# Reworking a nanobody against an antibiotic biosynthesis monooxygenase

The target is an antibiotic biosynthesis monooxygenase from the Terrabacteria group, and the binder is a nanobody; each chain is numbered sequentially.

Target sequence: MVIEIAVITIVPGQEKDFEVAFEKARAYLAASPGCLSYQLTRCIEHPTRYVLRNEWATLADHTEVFRGSDAYQAYRDLVYPYYGAPPDVLHYHDVG

Starting nanobody, the first parent sequence: QVQLQESGGGLVQAGGSLRLSCAKSGRTSKKYDMGWFRQAPGKEREFVAAIYGKRGTINYADSVKGRFTILRDKGMNTAYLQMNSLEPEDTAVYYCAATQYMTTAIDEYEFWGQGTQVTVSS

Backbone model:
């Protein structure tokens, strides 16, 4: 199991619209093989900053299977319009 | 399969301008966004600019902000790099590249053009 942390910066003023779009987009994560959980959070100190925390059974389930899928294409069409910059995406092992 | 072809490179004096073009062709079910990288003599290839998604989110390397402008046609099959106020340090081979992801990481760009030389003389 690996944890994906995506730090997302949203175009100022579009935060609510992004959250609505993500409600639709999450279905593609939920249906993706190996996606174990997903959580979108909004930074209190910097309201245009979000963290998407996803859990994947393996790294390849995210980086190859999901990212190589038609579902990913649909997902990106829903959320990319709201991104003000490329997200910072890294993967982590749980160390307890 | 995606193919990329750059054009518009050449020799220009410092302070001058050039416009590079990159044509994307080939068939794929995946959506690819286009960007530009460059490689100066003796240096590693580095990110310059990219335009992402239908909305056209743009990112520039700090070294080119305010001088370079990335543009894209409506069909999203041609990207341009308008380079103004060129400096000798901009001398490099410029590469067009394509990616499915909103990223600046070179290893996440799947398809590459052959490159076009830009030489800025002092």

Nothing here was measured: the structures and the effects on binding alike are a model's predictions.

## 1. Y52F/Q100T/M102D

This design combines Y52F in CDR2 with Q100T and M102D in CDR3, and it carries a large predicted loss. In the parent sequence, Y52 rests against the target's P86, Q100 hydrogen-bonds to Q73 and, through its backbone, to R76, and M102 lies among Y80, Y83, P86 and P87. The model finds no pose it trusts for the variant, so the new contacts cannot be read. Giving up methionine's apolar contacts may be part of the cost, but the three changes cannot be separated.

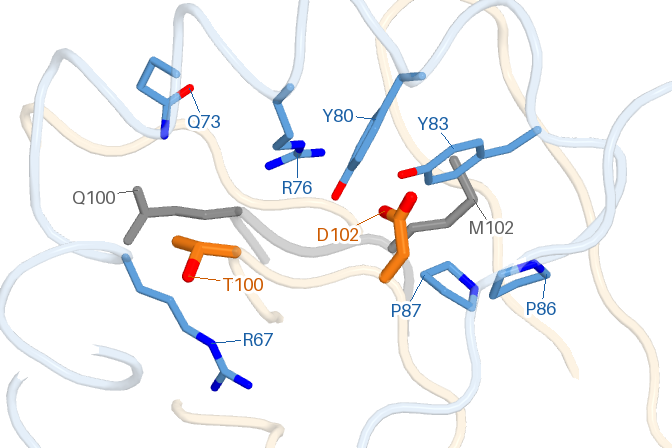
Close-up of M102D and Q100T near the target's Q73, R76, Y80 and P86, with old side chains gray, new ones orange and target residues blue. These views use one predicted model apiece and draw its polar contacts as dashes; some don't hold up in repeat predictions, and the text doesn't count them.

## 2. K54Y/M102D/T104Y

Here K54Y in CDR2 joins M102D and T104Y in CDR3, and binding is predicted to weaken greatly. Before the change, K54 has no steady contact with the target and T104 only grazes P86, so M102 is the one residue of the three with a substantial role. Its apolar contacts are again a plausible loss, though the variant's placement is too uncertain to show what replaces them.

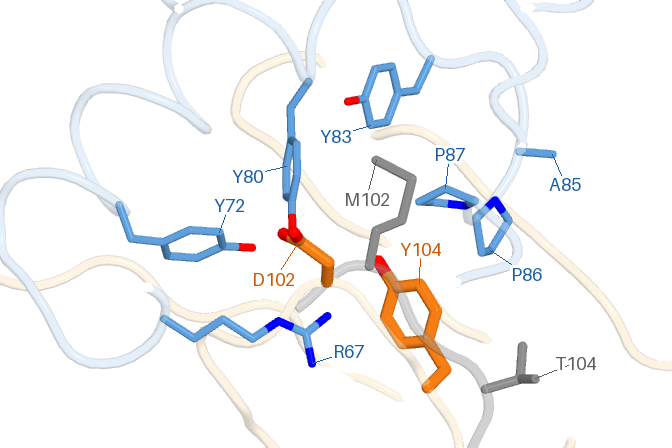
Close-up of M102D and T104Y, laid onto the earlier design's pose, near the target's Y80, Y83, P86 and P87.

## 3. S29F/R55M/Y101P

With S29F in CDR1, R55M in CDR2 and Y101P in CDR3, the design shows essentially no predicted change, and the parent sequence stays. F29 finds no steady partner, as S29 did not. M55 still touches P81 but loses the side chain's hydrogen bond to that residue's backbone, and P101 keeps R67 while releasing Y72. Elsewhere, the binder's K31 exchanges its salt bridge with D77 for one with D70. Such exchanges may balance the losses.

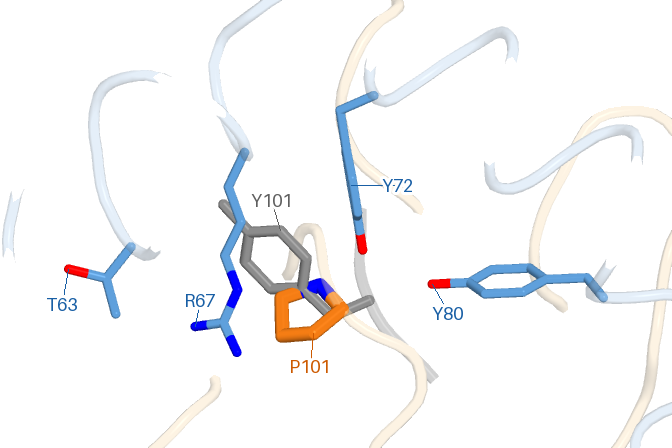
Close-up of Y101P near the target's T63, R67, Y72 and Y80.

## 4. T57V/N59E/Y101H

The substitutions T57V and N59E in CDR2 and Y101H in CDR3 together bring a predicted loss. T57's side chain hydrogen-bonds to the backbone of Y83; valine, which has no polar group to do this, contacts Y80 instead. E59 stays against P86, as N59 was, while H101 holds R67 but not Y72. The binder's K31 also loses its salt bridge with D77. The missing polar contacts probably contribute, without any one edit being isolated.

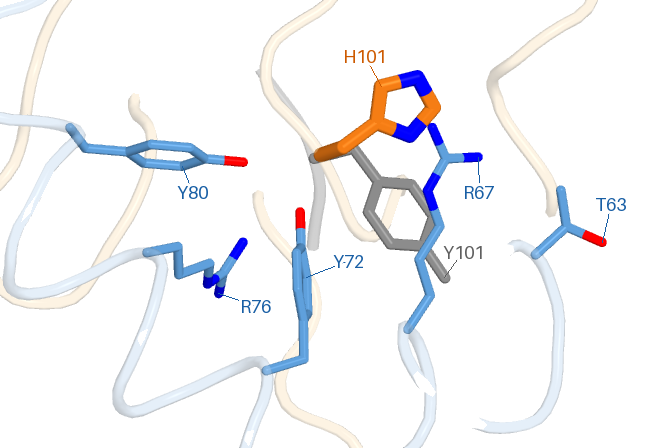
Close-up of Y101H near the target's R67, Y72, R76 and Y80.

## 5. D33E/T57S/Y101W

D33E in CDR1, T57S in CDR2 and Y101W in CDR3 make up a design with a large predicted loss. In the parent sequence, D33 forms a salt bridge with R76, T57 bonds to the backbone of Y83, and Y101 lies against R67 and Y72. Each replacement keeps the general chemistry: acid for acid, hydroxyl for hydroxyl, ring for ring. Size may therefore matter, since glutamate is longer than aspartate and tryptophan bulkier than tyrosine, but no reliable pose is available to check this.

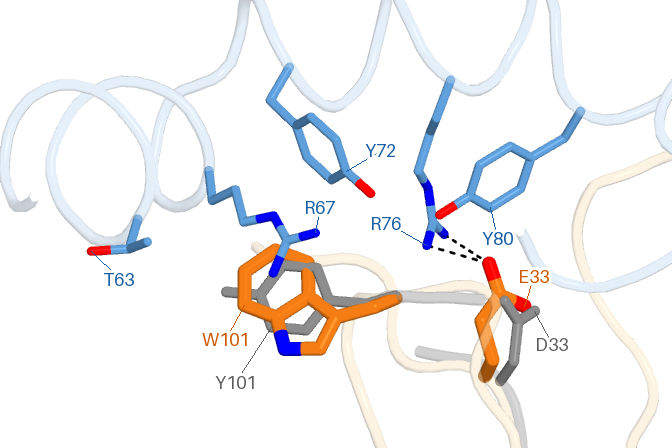
Close-up of Y101W and D33E near the target's R67, Y72, R76 and Y80.

## 6. S29T/Y52F/T103D

This trial tests S29T in CDR1, Y52F in CDR2 and T103D in CDR3, and the design is predicted to bind less well than the parent sequence. S29 has no steady contact to lose, Y52 rests on P86, and T103 merely brushes the same proline. Aspartate brings a charge that an apolar proline cannot pair with, which is one possible reason. The variant's pose is unreliable, so the contacts do not settle it.

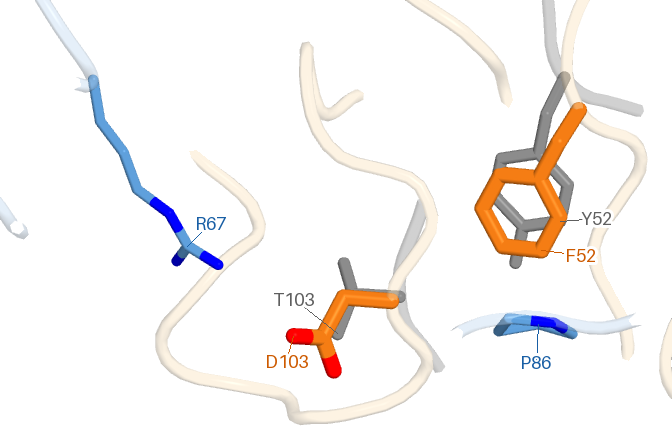
Close-up of Y52F and T103D near the target's R67 and P86.

## 7. D33Y/Y52V/Y101L

D33Y, Y52V and Y101L change one residue in each CDR loop, and a large predicted loss follows. Tyrosine at position 33 has no negative charge to pair with R76. Valine and leucine remain apolar but remove the aromatic rings that face P86 at position 52 and R67 and Y72 at position 101. Losing the charge and both rings plausibly undermines the interface, and the model cannot place the variant with confidence.

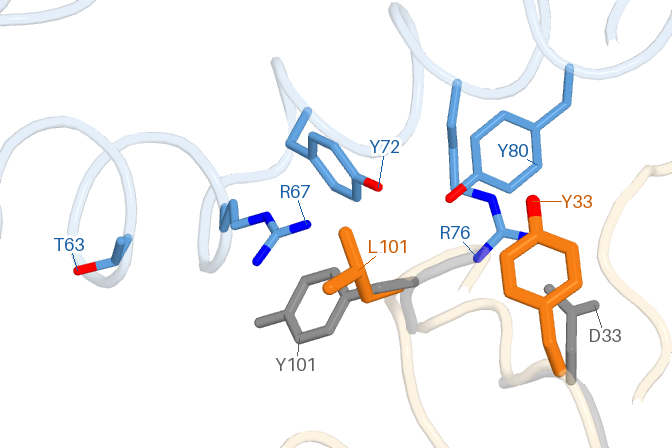
Close-up of Y101L and D33Y, laid onto the earlier design's pose, near the target's R67, Y72, R76 and Y80.

## 8. D33M/T57S/Y101H

For D33M in CDR1, T57S in CDR2 and Y101H in CDR3, the prediction is again a large loss. Methionine is uncharged, so the salt bridge from D33 to the target's R76 cannot form, and this is a likely contributor. T57S retains a hydroxyl and Y101H retains a ring, but whether either keeps its old contacts is unknown without a dependable pose.

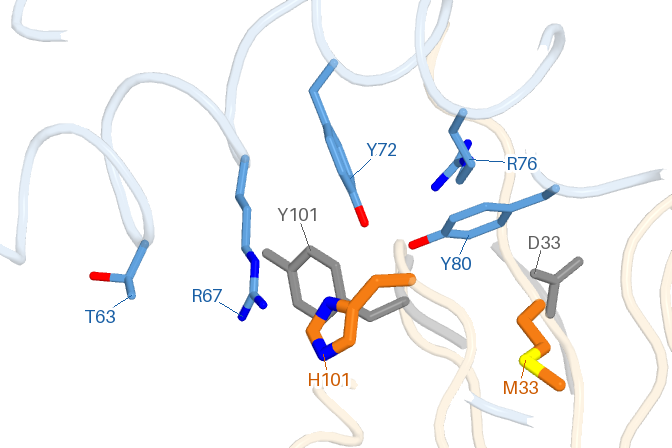
Close-up of Y101H and D33M near the target's R67, Y72, R76 and Y80.

## 9. Y52F/Q100T/A105R

Y52F in CDR2 is combined with Q100T and A105R in CDR3, and the design shows a predicted gain. F52 keeps the contact with P86. T100 gives up the bond to Q73, while its backbone now bonds to Y72, R76 and Y80. A105 had no steady partner, whereas the side chain of R105 hydrogen-bonds to the backbone of V89. That added polar contact may help, though the edits arrive together. F52, T100 and R105 all pass into the new parent sequence.

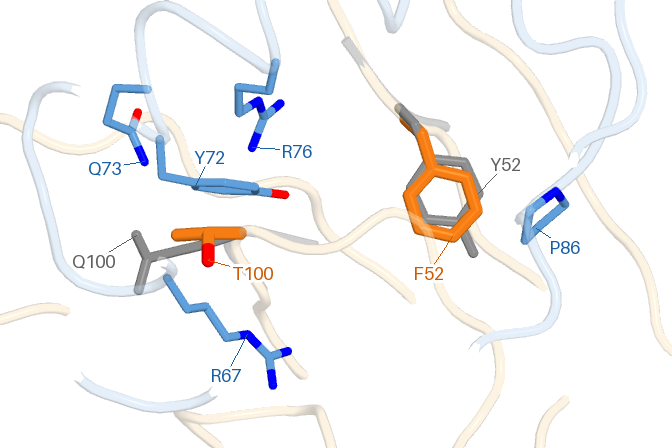
Close-up of Q100T and Y52F near the target's Y72, Q73, R76 and P86.

## 10. Y101F/M102D/T104Y

Three neighboring CDR3 substitutions, Y101F, M102D and T104Y, are predicted to strengthen binding greatly. F101 keeps R67 and Y72, so the tyrosine hydroxyl seems dispensable. D102 gives up the prolines but forms a salt bridge with R76, and Y104 settles against P86. The pose shifts: the binder's K31 leaves D77 for Y80, and D33 gains a hydrogen bond to Y80. The new charge pairing is a plausible source of the gain, yet M102D also appeared in two losing designs, so its surroundings seem to matter. F101, D102 and Y104 join the parent sequence.

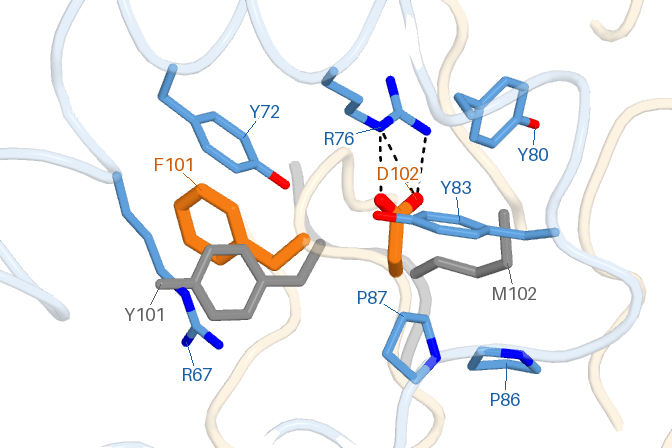
Close-up of M102D and Y101F near the target's R67, Y72, R76, Y80 and Y83.

## 11. F52Y/D102F/Y104T

F52Y in CDR2, with D102F and Y104T in CDR3, gives a large predicted loss. In the shifted pose, F52 lies against Y80, Y83, A85 and P86; Y52 has no steady contact. F102 gains broad apolar contact with Y80, Y83, A85, P86 and P87, but it cannot replace the aspartate's salt bridge with R76. T104 still reaches P86. The lost charge pairing and the lost contacts at position 52 probably outweigh the new packing.

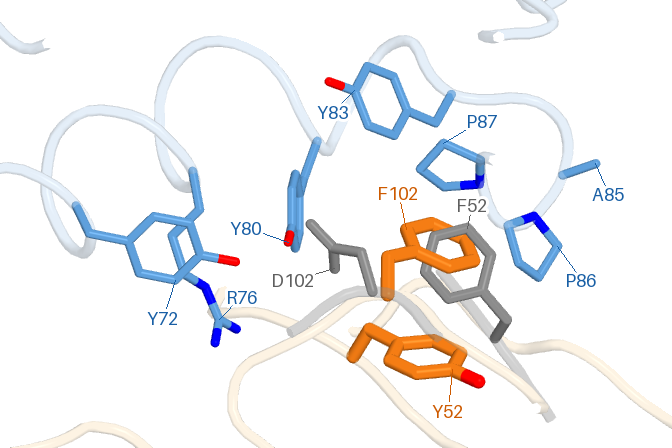
Close-up of D102F and F52Y near the target's R76, Y80, Y83, A85 and P86.

## 12. K31D/R105Y/E108P

K31D in CDR1 and R105Y and E108P in CDR3 alter three charged residues, and binding is predicted to weaken greatly. K31 touches Y80 and bonds to R76 through its backbone; D31 has no steady contact. R105, which pairs with D88 and bonds to the backbone of V89, becomes a tyrosine that only skims R67. P108 finds Y80, Y83 and P87 but cannot form E108's salt bridge with R67. The loss of two salt bridges is a likely reason, in a pose that is itself different.

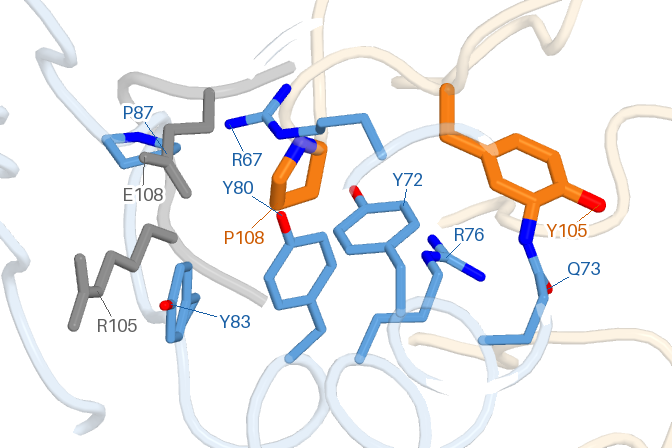
Close-up of R105Y and E108P, with the old binder laid onto the new pose, near the target's R67, R76, Y80 and P87.

## 13. K30S/F52W/R105M

The changes are K30S in CDR1, F52W in CDR2 and R105M in CDR3, with a large predicted loss. K30 lies against Q73, F52 sits among Y80, Y83, A85 and P86, and R105 pairs with D88. Methionine has no charge to offer D88, which may explain part of the result; serine is also much shorter than lysine, and tryptophan larger than phenylalanine. The variant's own contacts remain unresolved.

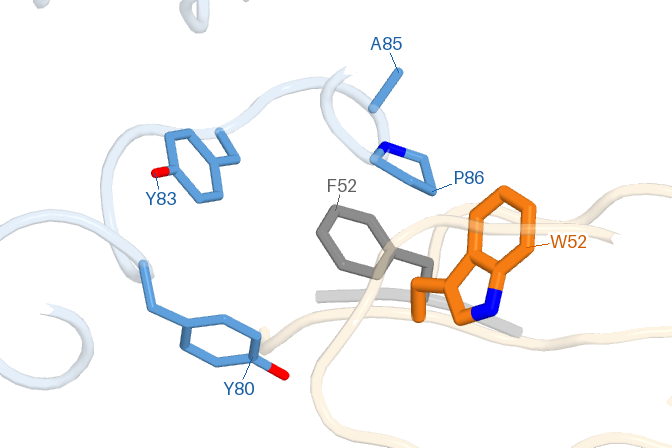
Close-up of F52W, laid onto the earlier design's pose, near the target's Y80, Y83, A85 and P86.

## 14. K31V/G53L/T103G

K31V in CDR1, G53L in CDR2 and T103G in CDR3 produce another large predicted loss. K31's contact with Y80 is the main one at stake, since G53 and T103 only graze Y80 and P86. Leucine puts bulk where glycine had almost none, so crowding is possible. With no trustworthy pose, that stays a guess.

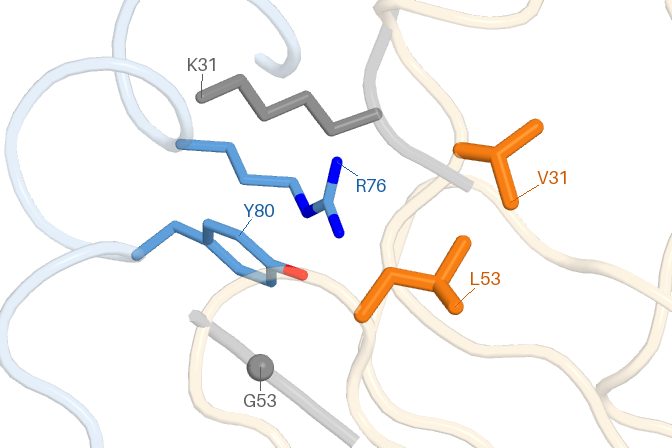
Close-up of K31V and G53L, laid onto the earlier design's pose, near the target's R76 and Y80.

## 15. K30S/F101N/D102Q

K30S in CDR1 meets F101N and D102Q in CDR3, and the design is predicted to bind far less well. F101 supplies an aromatic face to R67 and Y72, which asparagine lacks. Glutamine is polar but uncharged, so it cannot keep D102's salt bridge with R76. Both changes are plausible causes, and the uncertain pose does not divide the blame.

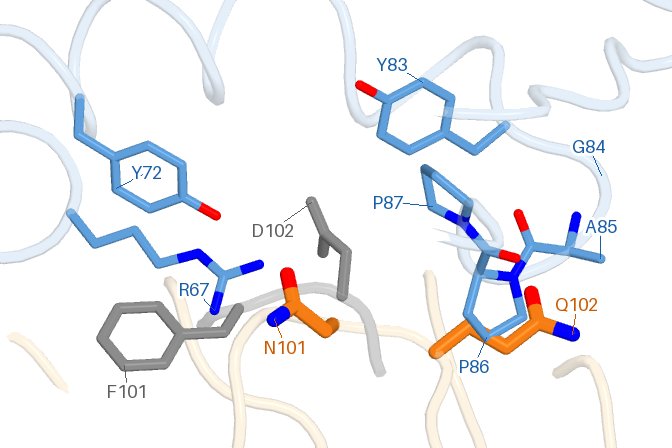
Close-up of D102Q and F101N, laid onto the earlier design's pose, near the target's R67, Y72, Y83 and P86.

## 16. F52W/F101Y/D102M

F52W in CDR2 accompanies F101Y and D102M, which restore the starting residues at two CDR3 positions; the result is a large predicted loss. Y101 keeps both R67 and Y72. M102 recovers its contacts with Y80, Y83, P86 and P87, but the salt bridge with R76 disappears, and W52 touches only Y80 and P86. D33 also loses its hydrogen bond to Y80. The missing charge pairing is again a reasonable explanation.

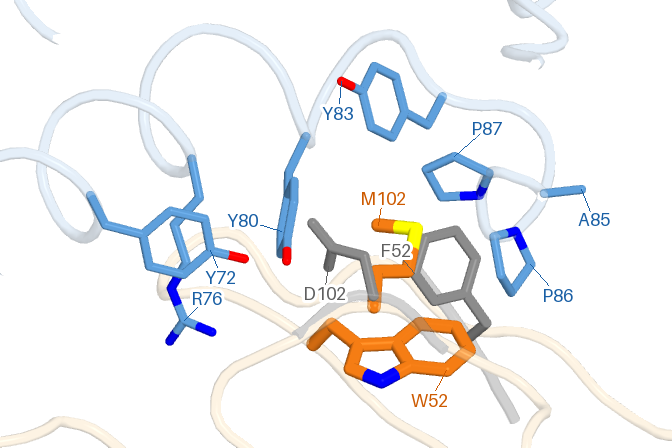
Close-up of D102M and F52W near the target's R76, Y80, Y83, A85 and P86.

## 17. F52Y/T103K/R105K

With F52Y in CDR2 and T103K and R105K in CDR3, the predicted loss is large. Lysine at 105 preserves the positive charge that faces D88, so charge alone does not appear to secure the design. F52Y adds a polar hydroxyl in a largely apolar setting, and T103K places a charge near P86. Either could hurt, but the model offers no firm pose to decide between them.

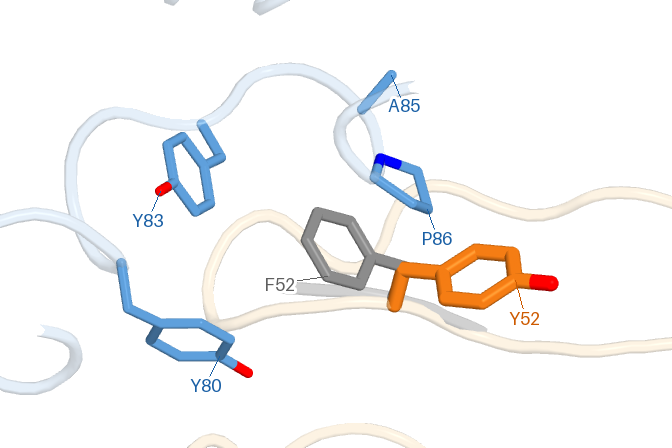
Close-up of F52Y, laid onto the earlier design's pose, near the target's Y80, Y83, A85 and P86.

## 18. D33V/T99E/F101D

D33V in CDR1 and T99E and F101D in CDR3 yield a large predicted loss. D33 forms a salt bridge with R76 and a hydrogen bond to Y80, neither of which valine's side chain can supply. F101D replaces an aromatic ring beside Y72 with a small charged group. T99 only brushes R76, and an acid there evidently does not rescue the design. The pose is not reliable enough to say more.

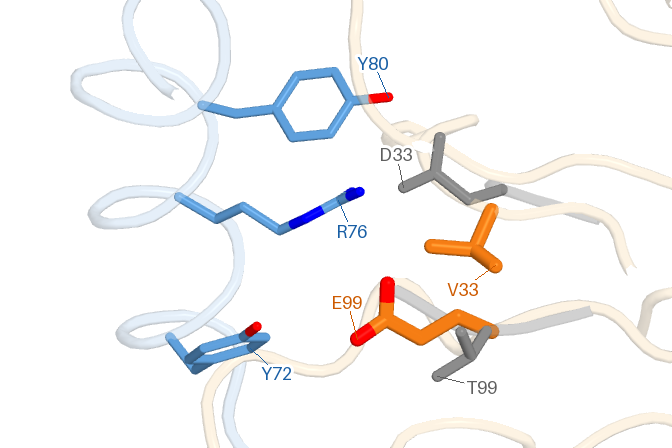
Close-up of D33V and T99E, laid onto the earlier design's pose, near the target's Y72, R76 and Y80.

## 19. K30L/F52I/D102Y

K30L in CDR1, F52I in CDR2 and D102Y in CDR3 are predicted to weaken binding greatly. Isoleucine is apolar but not aromatic, and tyrosine cannot provide the negative charge that D102 directs at R76. These are likely costs, while the effect of replacing K30 beside Q73 is unclear. No dependable pose shows how the variant would sit.

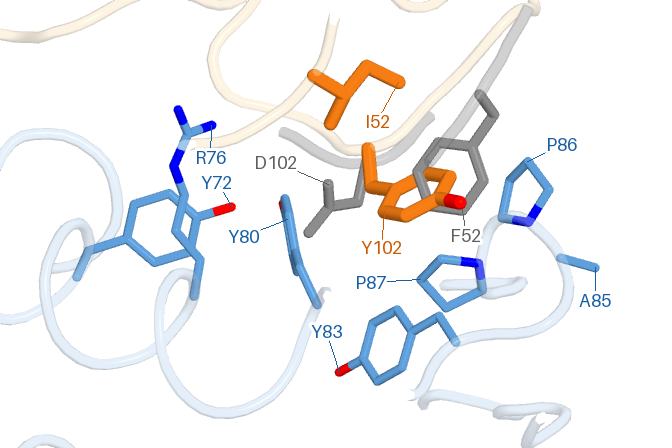
Close-up of D102Y and F52I near the target's R76, Y80, Y83, A85 and P86.

## The final design

The best design is the one from trial 10, with a large predicted gain over the starting nanobody. It carries Y52F, Q100T, Y101F, M102D, T104Y and A105R.

Final nanobody sequence: QVQLQESGGGLVQAGGSLRLSCAKSGRTSKKYDMGWFRQAPGKEREFVAAIFGKRGTINYADSVKGRFTILRDKGMNTAYLQMNSLEPEDTAVYYCAATTFDTYRIDEYEFWGQGTQVTVSS

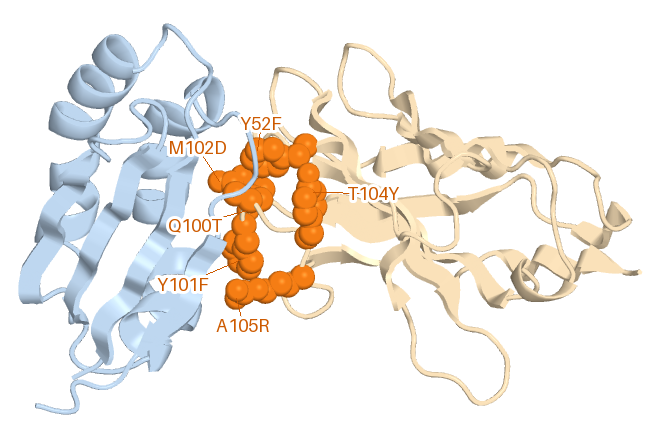
The whole final complex, with the target pale blue, the binder pale orange and the side chains that differ from the start shown as orange spheres.

## What this target wants from a binder

The predictions favor negative charge facing the target's R76. D33 and D102 both pair with it in the final design, and every later replacement of D102, whether apolar, aromatic or polar, falls in a losing design. Yet M102D fails in two designs built on the starting sequence, so it should be judged together with its neighbors. At D33, even glutamate accompanies a loss, which hints that length counts as well as charge.

Position 52 favors phenylalanine against Y80, Y83, A85 and P86: tyrosine, tryptophan and isoleucine all accompany losses once it is in place. Position 101 favors a phenylalanine or tyrosine ring beside R67 and Y72, although proline there came with no predicted change. Y104 adds an aromatic contact with P86.

At the edges, R105 serves D88 and the backbone of V89, and E108 pairs with R67. Tyrosine, methionine and lysine at 105 all accompany losses, as does the single change tried at 108. Keeping K30, K31 and T57 is also the safer choice, since no replacement there improved the prediction.

What to avoid, then, is removing the acids that face R76, trading the rings at 52 and 101 for small or polar groups, or assuming that more apolar contact makes up for a lost salt bridge. Because the substitutions were always tested in threes, these remain leanings for each position, not isolated effects.